# Nanobody variants against a DUF1059 domain-containing protein

A tryptophan on a helix is the most distinctive residue of this site on a DUF1059 domain-containing protein, a largely helical surface that also presents three methionines. All structures and binding outcomes described here come from computation, not measurement.

Target sequence: MKTFTCKEIMNGEGGCDEAFEAETAMDIAKQSATHFMNSTDEAHKPMREMMASSPSEEEQKKWWDWFNSEWDKKEEV

Starting nanobody (VHH): QLQLVESGGGLVQAGGSMRLSCAASRNIADYIMGWHRQAPGKQRELVAKIYGTATIYADSVKGRFTISRDNTKNTVYLQMNSLKVEDTAVYYCAAEDFSDFEHYWGQGTQVTVSS

The two are predicted to dock like this:
């Protein structure tokens, strides 16, 4: 079980203090996607717009590689 | 492996309503489901997405279209109201998988809005 905040997932591009807990990096990504899609404010706009677009395979891979690295560093709760 | 089948398209007068359906071959809870459309000579564009209860709409359809899902039928819907001639397009159901970024597409259903 690991915990990430919205701000950590957005890596300095915005976000909030909402926290997500999961046993896998994939489940953190799924919870955050729901969070971003439900958002209407400016703090979440970069991710909300990314969710509305179709990012390239390269962009998606870069993000996922980064997030898996962050997952591996995070301590178990 | 995920198969998507659209239905419900056809001819409708401007100002009218139409409901599209997308039947999935298995449970859709873990996919971002969506509708896209492509008018002749134009690029495919997003219409709406749904994940869980969260939704996104293109600005051109907000207030007129509603995406929804029925978990008991593995089906996603697009309710289209106040239709305009510019809504004429082939409408495609799509699914996005987080784990491998694969897009799954249906074959499309034609929607034609006459003036």
């Amino acid at each position: 079980m690991k915990t990430f905040t919205c701000k950590e997932i957005m890596n300095g591009e915005g976000g909030c203090d909402e926290a997500f807990e999961a046993e896998t990096a994939m489940d953190i990504a799924k919870q955050s996607a729901t969070h971003f899609m439900n958002s209407t404010d400016e703090a979440h706009k970069p991710m909300r717009e990314m969710m509305a677009s179709s990012p390239s395979e390269e962009e998606q891979k870069k993000w996922w590689d980064w997030f898996n690295s962050e997952w591996d560093k995070k301590e178990e709760v | 492996q995920l198969q998507l089948v659209e239905s419900g398209g056809g001819l409708v007068q401007a100002g009218g309503s139409m409901r599209l359906s997308c039947a999935a071959s298995r449970n859709i809870a873990d996919y971002i489901m969506g509708w896209h459309r492509q008018a002749p000579g134009k690029q495919r564009e997003l219409v709406a997405k749904i994940y869980g209860t969260a939704t996104i709409y293109a600005d051109s359809v907000k207030g007129r279209f509603t995406i929804s899902r029925d978990n008991t039928k593995n089906t996603v819907y697009l309710q289209m109201n106040s239709l305009k001639v510019e809504d004429t397009a082939v409408y495609y159901c799509a699914a996005e998988d987080f784990s491998d970024f694969e897009h799954y597409w249906g074959q499309g259903t034609q929607v034609t809005v006459s003036s």

Residues are numbered sequentially along each chain, not by an antibody scheme. Each variant is built on and compared with the working design, the best so far.

## 1. Position 49

With phenylalanine in place of Lys49 in CDR2, the nanobody is predicted to bind far worse. The lysine hydrogen-bonds to the target backbone at Met51 and Ser53. A phenyl ring cannot donate those bonds, which may be why the variant has no reliable pose.

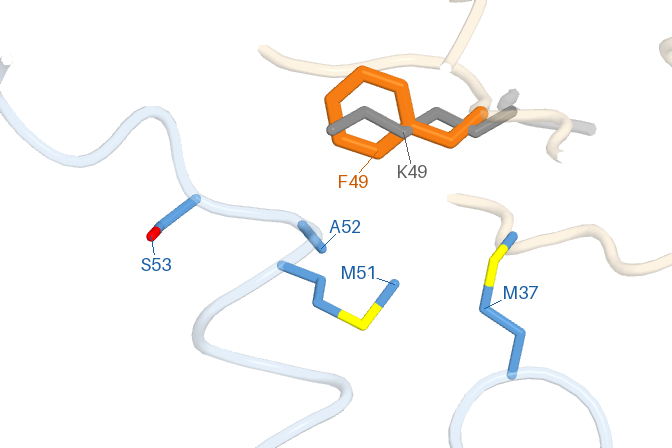
Phenylalanine (orange) in place of Lys49 (gray), with target Met37, Met51, Ala52 and Ser53 in blue. Dashes in these pictures mark polar contacts in a single prediction; a bond that most other predictions lack is treated as absent in the text.

## 2. Positions 32 and 101

Tryptophan in place of Ile32 (CDR1) and leucine in place of Phe101 (CDR3) make predicted binding far worse. Ile32 only grazes target Met51, while Phe101 rests against target Trp64. The variant cannot be placed with confidence; crowding at 32 or lost aromatic packing at 101 could be responsible.

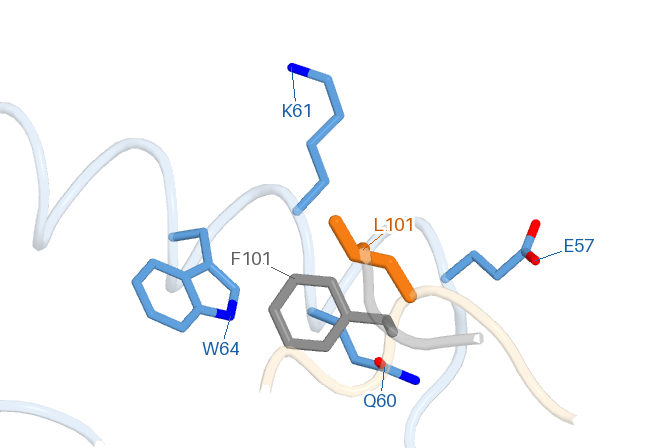
Leucine in place of Phe101, with target Glu57, Gln60, Lys61 and Trp64.

## 3. Position 51

A variant with asparagine in place of Tyr51 in CDR2 is predicted to bind far worse. The tyrosine lies across target Lys30, Ala33 and Met37, along one helix face. No dependable pose remains, perhaps because small, polar asparagine cannot cover that surface.

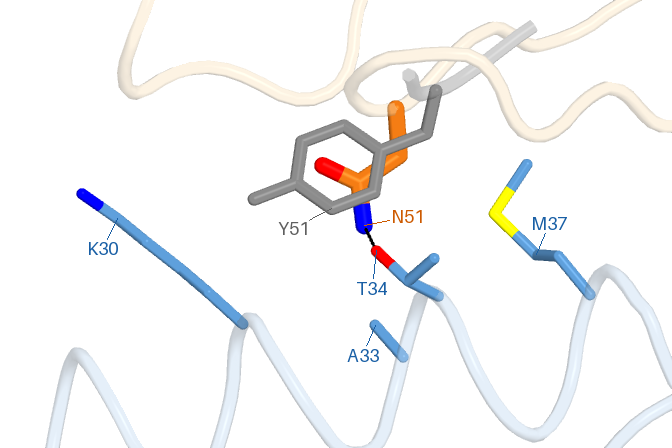
Asparagine in place of Tyr51, with target Lys30, Ala33 and Met37.

## 4. Position 30

Tyrosine in place of Asp30 in CDR1 gives much worse predicted binding. The aspartate forms a salt bridge with target Lys30, whereas the variant's placement is uncertain. Both the lost charge and the added bulk may contribute.

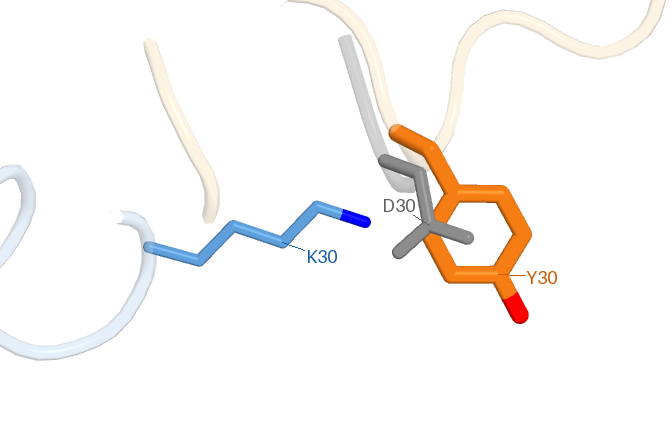
Tyrosine in place of Asp30, with target Lys30.

## 5. Position 51

With threonine in place of Tyr51, the nanobody is predicted to bind far worse. No well-defined interface replaces the ring's packing on target Lys30, Ala33 and Met37. Like asparagine, threonine is probably too short to span these helical turns.

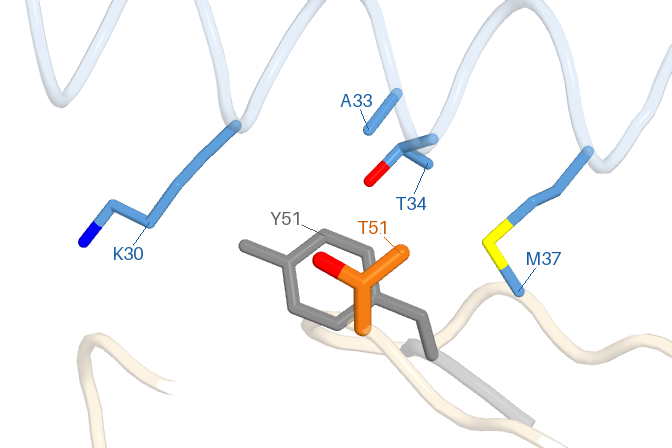
Threonine in place of Tyr51, with target Lys30, Ala33 and Met37.

## 6. Position 101

Tyrosine in place of Phe101 leaves predicted binding about the same. The ring still meets target Trp64 and now also touches Glu57, Gln60 and Lys61. Aromatic packing seems preserved, but the wider contact brings no evident benefit, and the working design keeps phenylalanine.

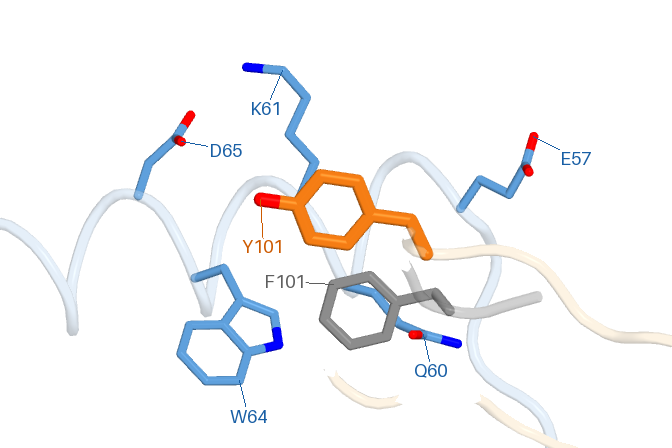
Tyrosine in place of Phe101, with target Glu57, Gln60, Lys61 and Trp64.

## 7. Positions 52 and 55

Carrying aspartate in place of Gly52 and leucine in place of Thr55, both in CDR2, this variant is predicted to bind better. Glycine has no lasting contact, whereas Asp52 hydrogen-bonds to and lies against target Thr34, which binder Ala54 now also meets. Leu55 brushes target Met37, as threonine does, and also Asn38. The Thr34 contacts are a plausible cause, though neither mutation is tested alone. Both enter the working design.

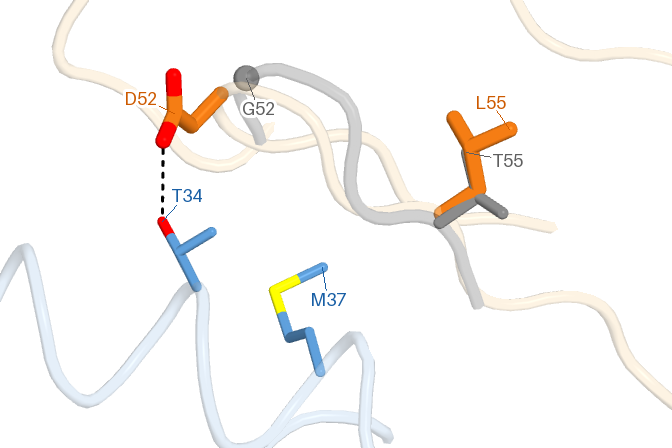
Aspartate in place of Gly52 and leucine in place of Thr55, with target Thr34 and Met37.

## 8. Position 98

Histidine in place of Phe98 in CDR3 makes predicted binding far worse. The phenyl ring sits against target Met26, Lys30 and Ala33, and the variant lacks a credible pose. A smaller, more polar ring probably suits this largely nonpolar patch poorly.

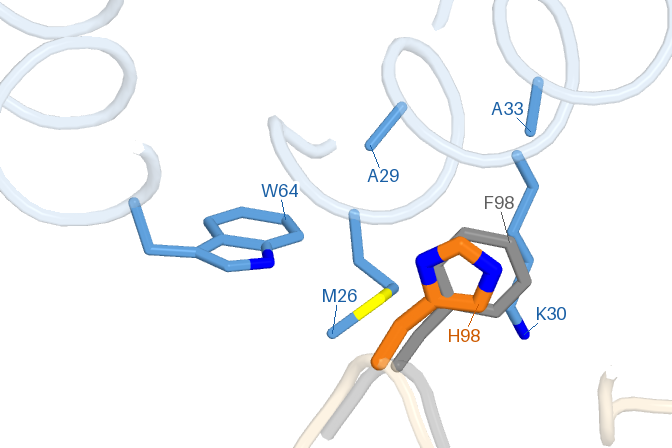
Histidine in place of Phe98, with target Met26, Ala29, Lys30 and Ala33.

## 9. Positions 32 and 56

With arginine in place of Ile32 and valine in place of Ile56 (CDR2), the nanobody is predicted to bind worse. Ile32 skims target Met51, while Ile56 nestles among target Met37, Met51 and Ala52. The new contacts are uncertain; either a charge near the methionines or valine's shorter reach could be the cost.

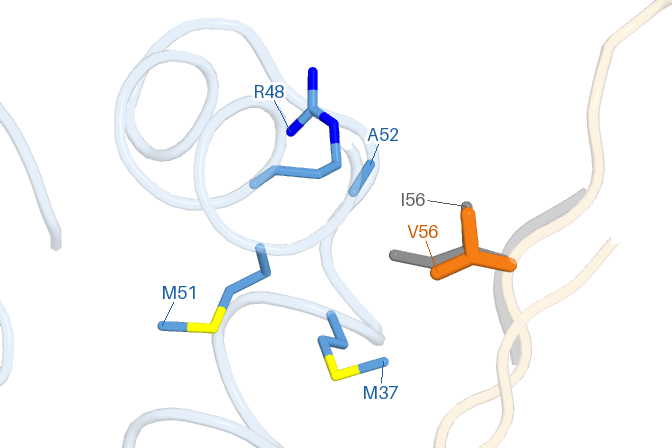
Valine in place of Ile56, with target Met37, Met51 and Ala52.

## 10. Positions 51 and 54

Leucine in place of Tyr51, together with arginine in place of Ala54 in CDR2, gives far worse predicted binding. Tyr51 covers target Lys30, Ala33 and Met37, and Ala54 fits against Thr34 and Met37. With no trustworthy pose, the effects of losing the ring and adding a long, charged side chain cannot be separated.

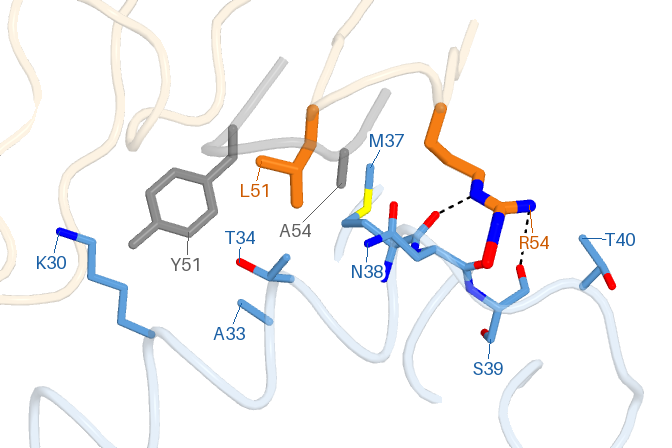
Leucine in place of Tyr51 and arginine in place of Ala54, with target Lys30, Ala33, Thr34 and Met37.

## 11. Position 56

Aspartate in place of Ile56 yields a variant predicted to bind far worse. Isoleucine's packing on target Met37, Met51 and Ala52 gives way to an unresolved interface. Burying a carboxylate among these nonpolar side chains would likely be costly.

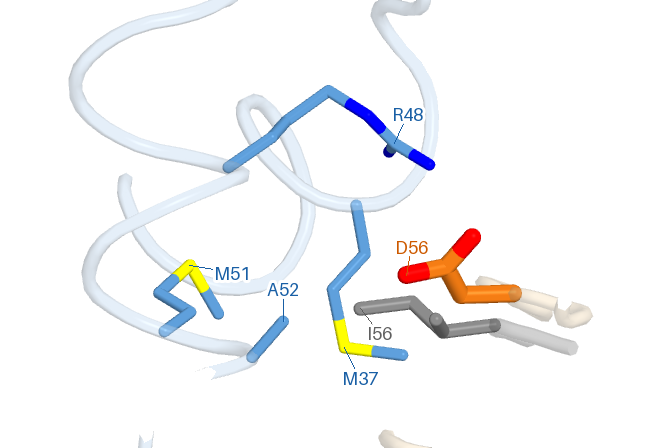
Aspartate in place of Ile56, with target Met37, Met51 and Ala52.

## 12. Position 30

With isoleucine in place of Asp30, predicted binding is worse. The salt bridge to target Lys30 disappears, and isoleucine finds no consistent partner. Taken with the tyrosine variant, this suggests that the negative charge is useful.

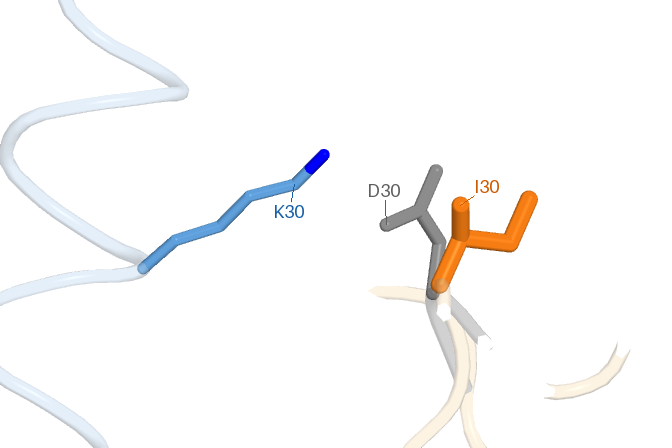
Isoleucine in place of Asp30, with target Lys30.

## 13. Position 96

A variant with phenylalanine in place of Glu96 in CDR3 is predicted to bind better. Glutamate only grazes target Ser53 and Ser54, and the ring just reaches Gln60. Elsewhere, framework His36 gains a hydrogen bond to target Ser54, Phe98 meets target Ala29, and Phe101 meets target Trp63, while binder Asp52 and Ala54 leave Thr34. The benefit may therefore come from a shift in how the nanobody sits. Phe96 is carried forward.

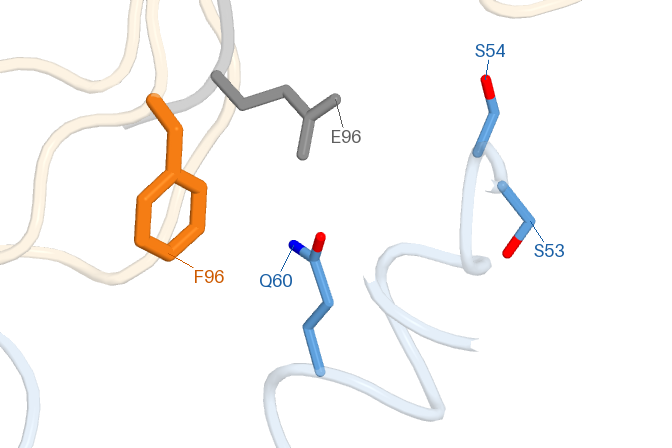
Phenylalanine in place of Glu96, with target Ser53, Ser54 and Gln60.

## 14. Position 103

Threonine in place of His103 in CDR3 gives better predicted binding. Both residues hydrogen-bond to target Gln60, but binder Phe96 now packs against that glutamine too. The smaller side chain may leave the ring room to settle. Thr103 joins the working design.

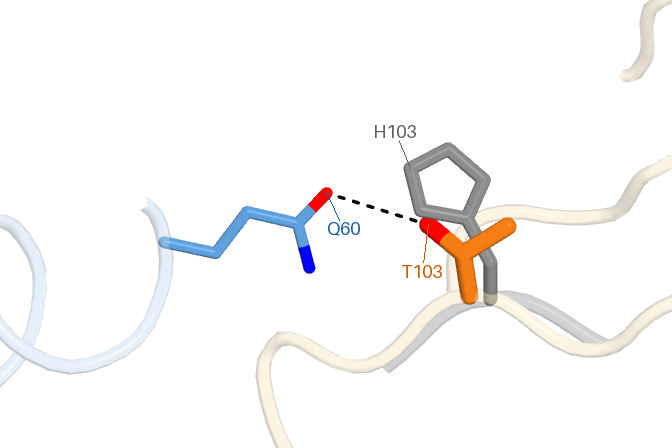
Threonine in place of His103, with target Gln60.

## 15. Position 56

With histidine in place of Ile56, the nanobody is predicted to bind worse. Packing on target Met37, Met51 and Ala52 dwindles to a light touch on Ala52, although binder Tyr51 gains contact with target Thr34. As with aspartate, a polar side chain seems a poor match for the methionines.

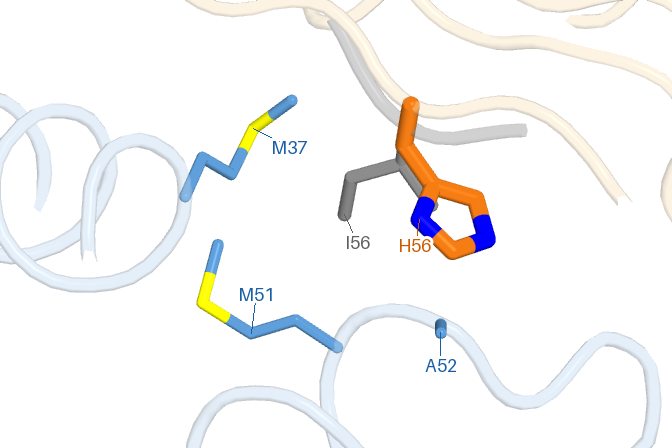
Histidine in place of Ile56, with target Met37, Met51 and Ala52.

## 16. Positions 50 and 101

Methionine in place of Ile50 (CDR2) and tyrosine in place of Phe101 make predicted binding worse. Either residue at 50 merely brushes target Met37. Tyr101 retains target Trp63, Trp64 and a backbone hydrogen bond to Gln60, but trades packing on Ala29 for Gln60. Binder Lys49 gains target Met37, and Asp52 regains target Thr34. These contacts do not clearly explain the decline, and Tyr101 alone is neutral in an earlier background, so neither mutation can be singled out.

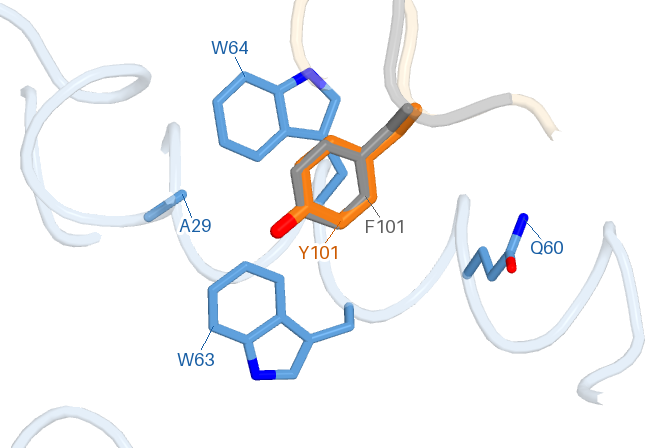
Tyrosine in place of Phe101, with target Ala29, Gln60, Trp63 and Trp64.

## 17. Positions 49 and 99

Combining threonine in place of Lys49 with tryptophan in place of Ser99 (CDR3), this variant is predicted to bind far worse. Lys49 hydrogen-bonds to the backbone of target Met51, and Ser99 hardly reaches target Met26. No convincing pose emerges: threonine may be too short for that bond, tryptophan too large for its position, or both.

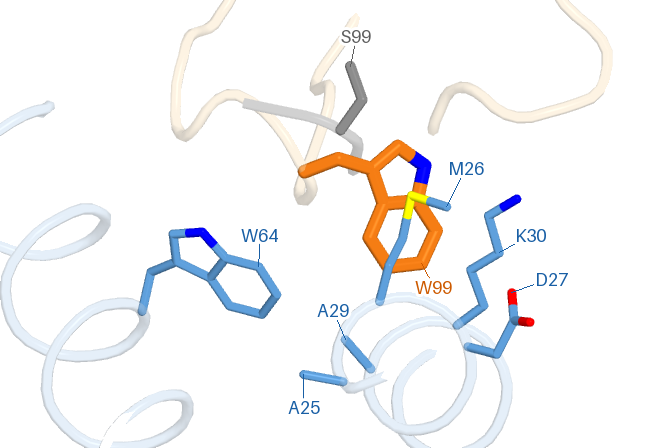
Tryptophan in place of Ser99, overlaid on the earlier design's pose, with target Met26, Ala29, Lys30 and Trp64.

## What the target wants from a binder

The best design is variant 14, carrying Asp52, Leu55, Phe96 and Thr103. It is predicted to bind far better than the start, with moderate confidence in its modelled interface.

Final sequence: QLQLVESGGGLVQAGGSMRLSCAASRNIADYIMGWHRQAPGKQRELVAKIYDTALIYADSVKGRFTISRDNTKNTVYLQMNSLKVEDTAVYYCAAFDFSDFETYWGQGTQVTVSS

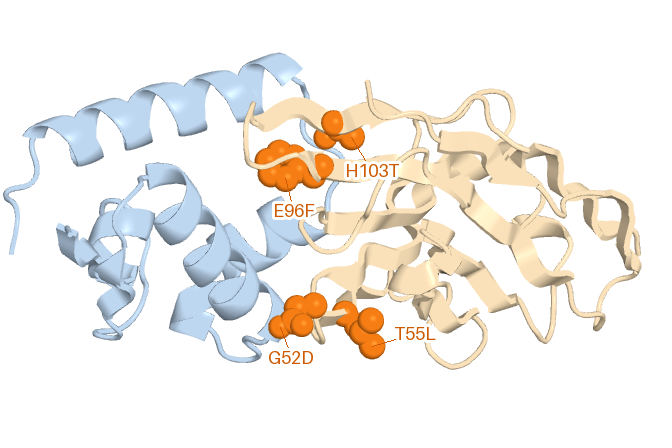
The final complex, with the target pale blue, the binder pale orange and side chains that differ from the start as orange spheres.

The predictions favor nonpolar packing from two loops. In CDR2, aromatic Tyr51, small Ala54 and aliphatic Ile56 gather around target Met37. In CDR3, Phe98 covers the target helix from Met26 to Ala33, an aromatic ring at 101 meets target Trp63 and Trp64, and Phe96 lies against target Gln60.

Among polar groups, they favor a long donor at 49 for the target backbone and a compact hydrogen-bonding residue at 103. Aspartate is also preferred at 30, although its salt bridge is not among the final model's main contacts. Asp52 and Leu55 are supported only as a pair.

The predictions argue against small polar residues at binder position 51, polar or charged ones at 56, histidine at 98, and giving up Lys49 or Asp30.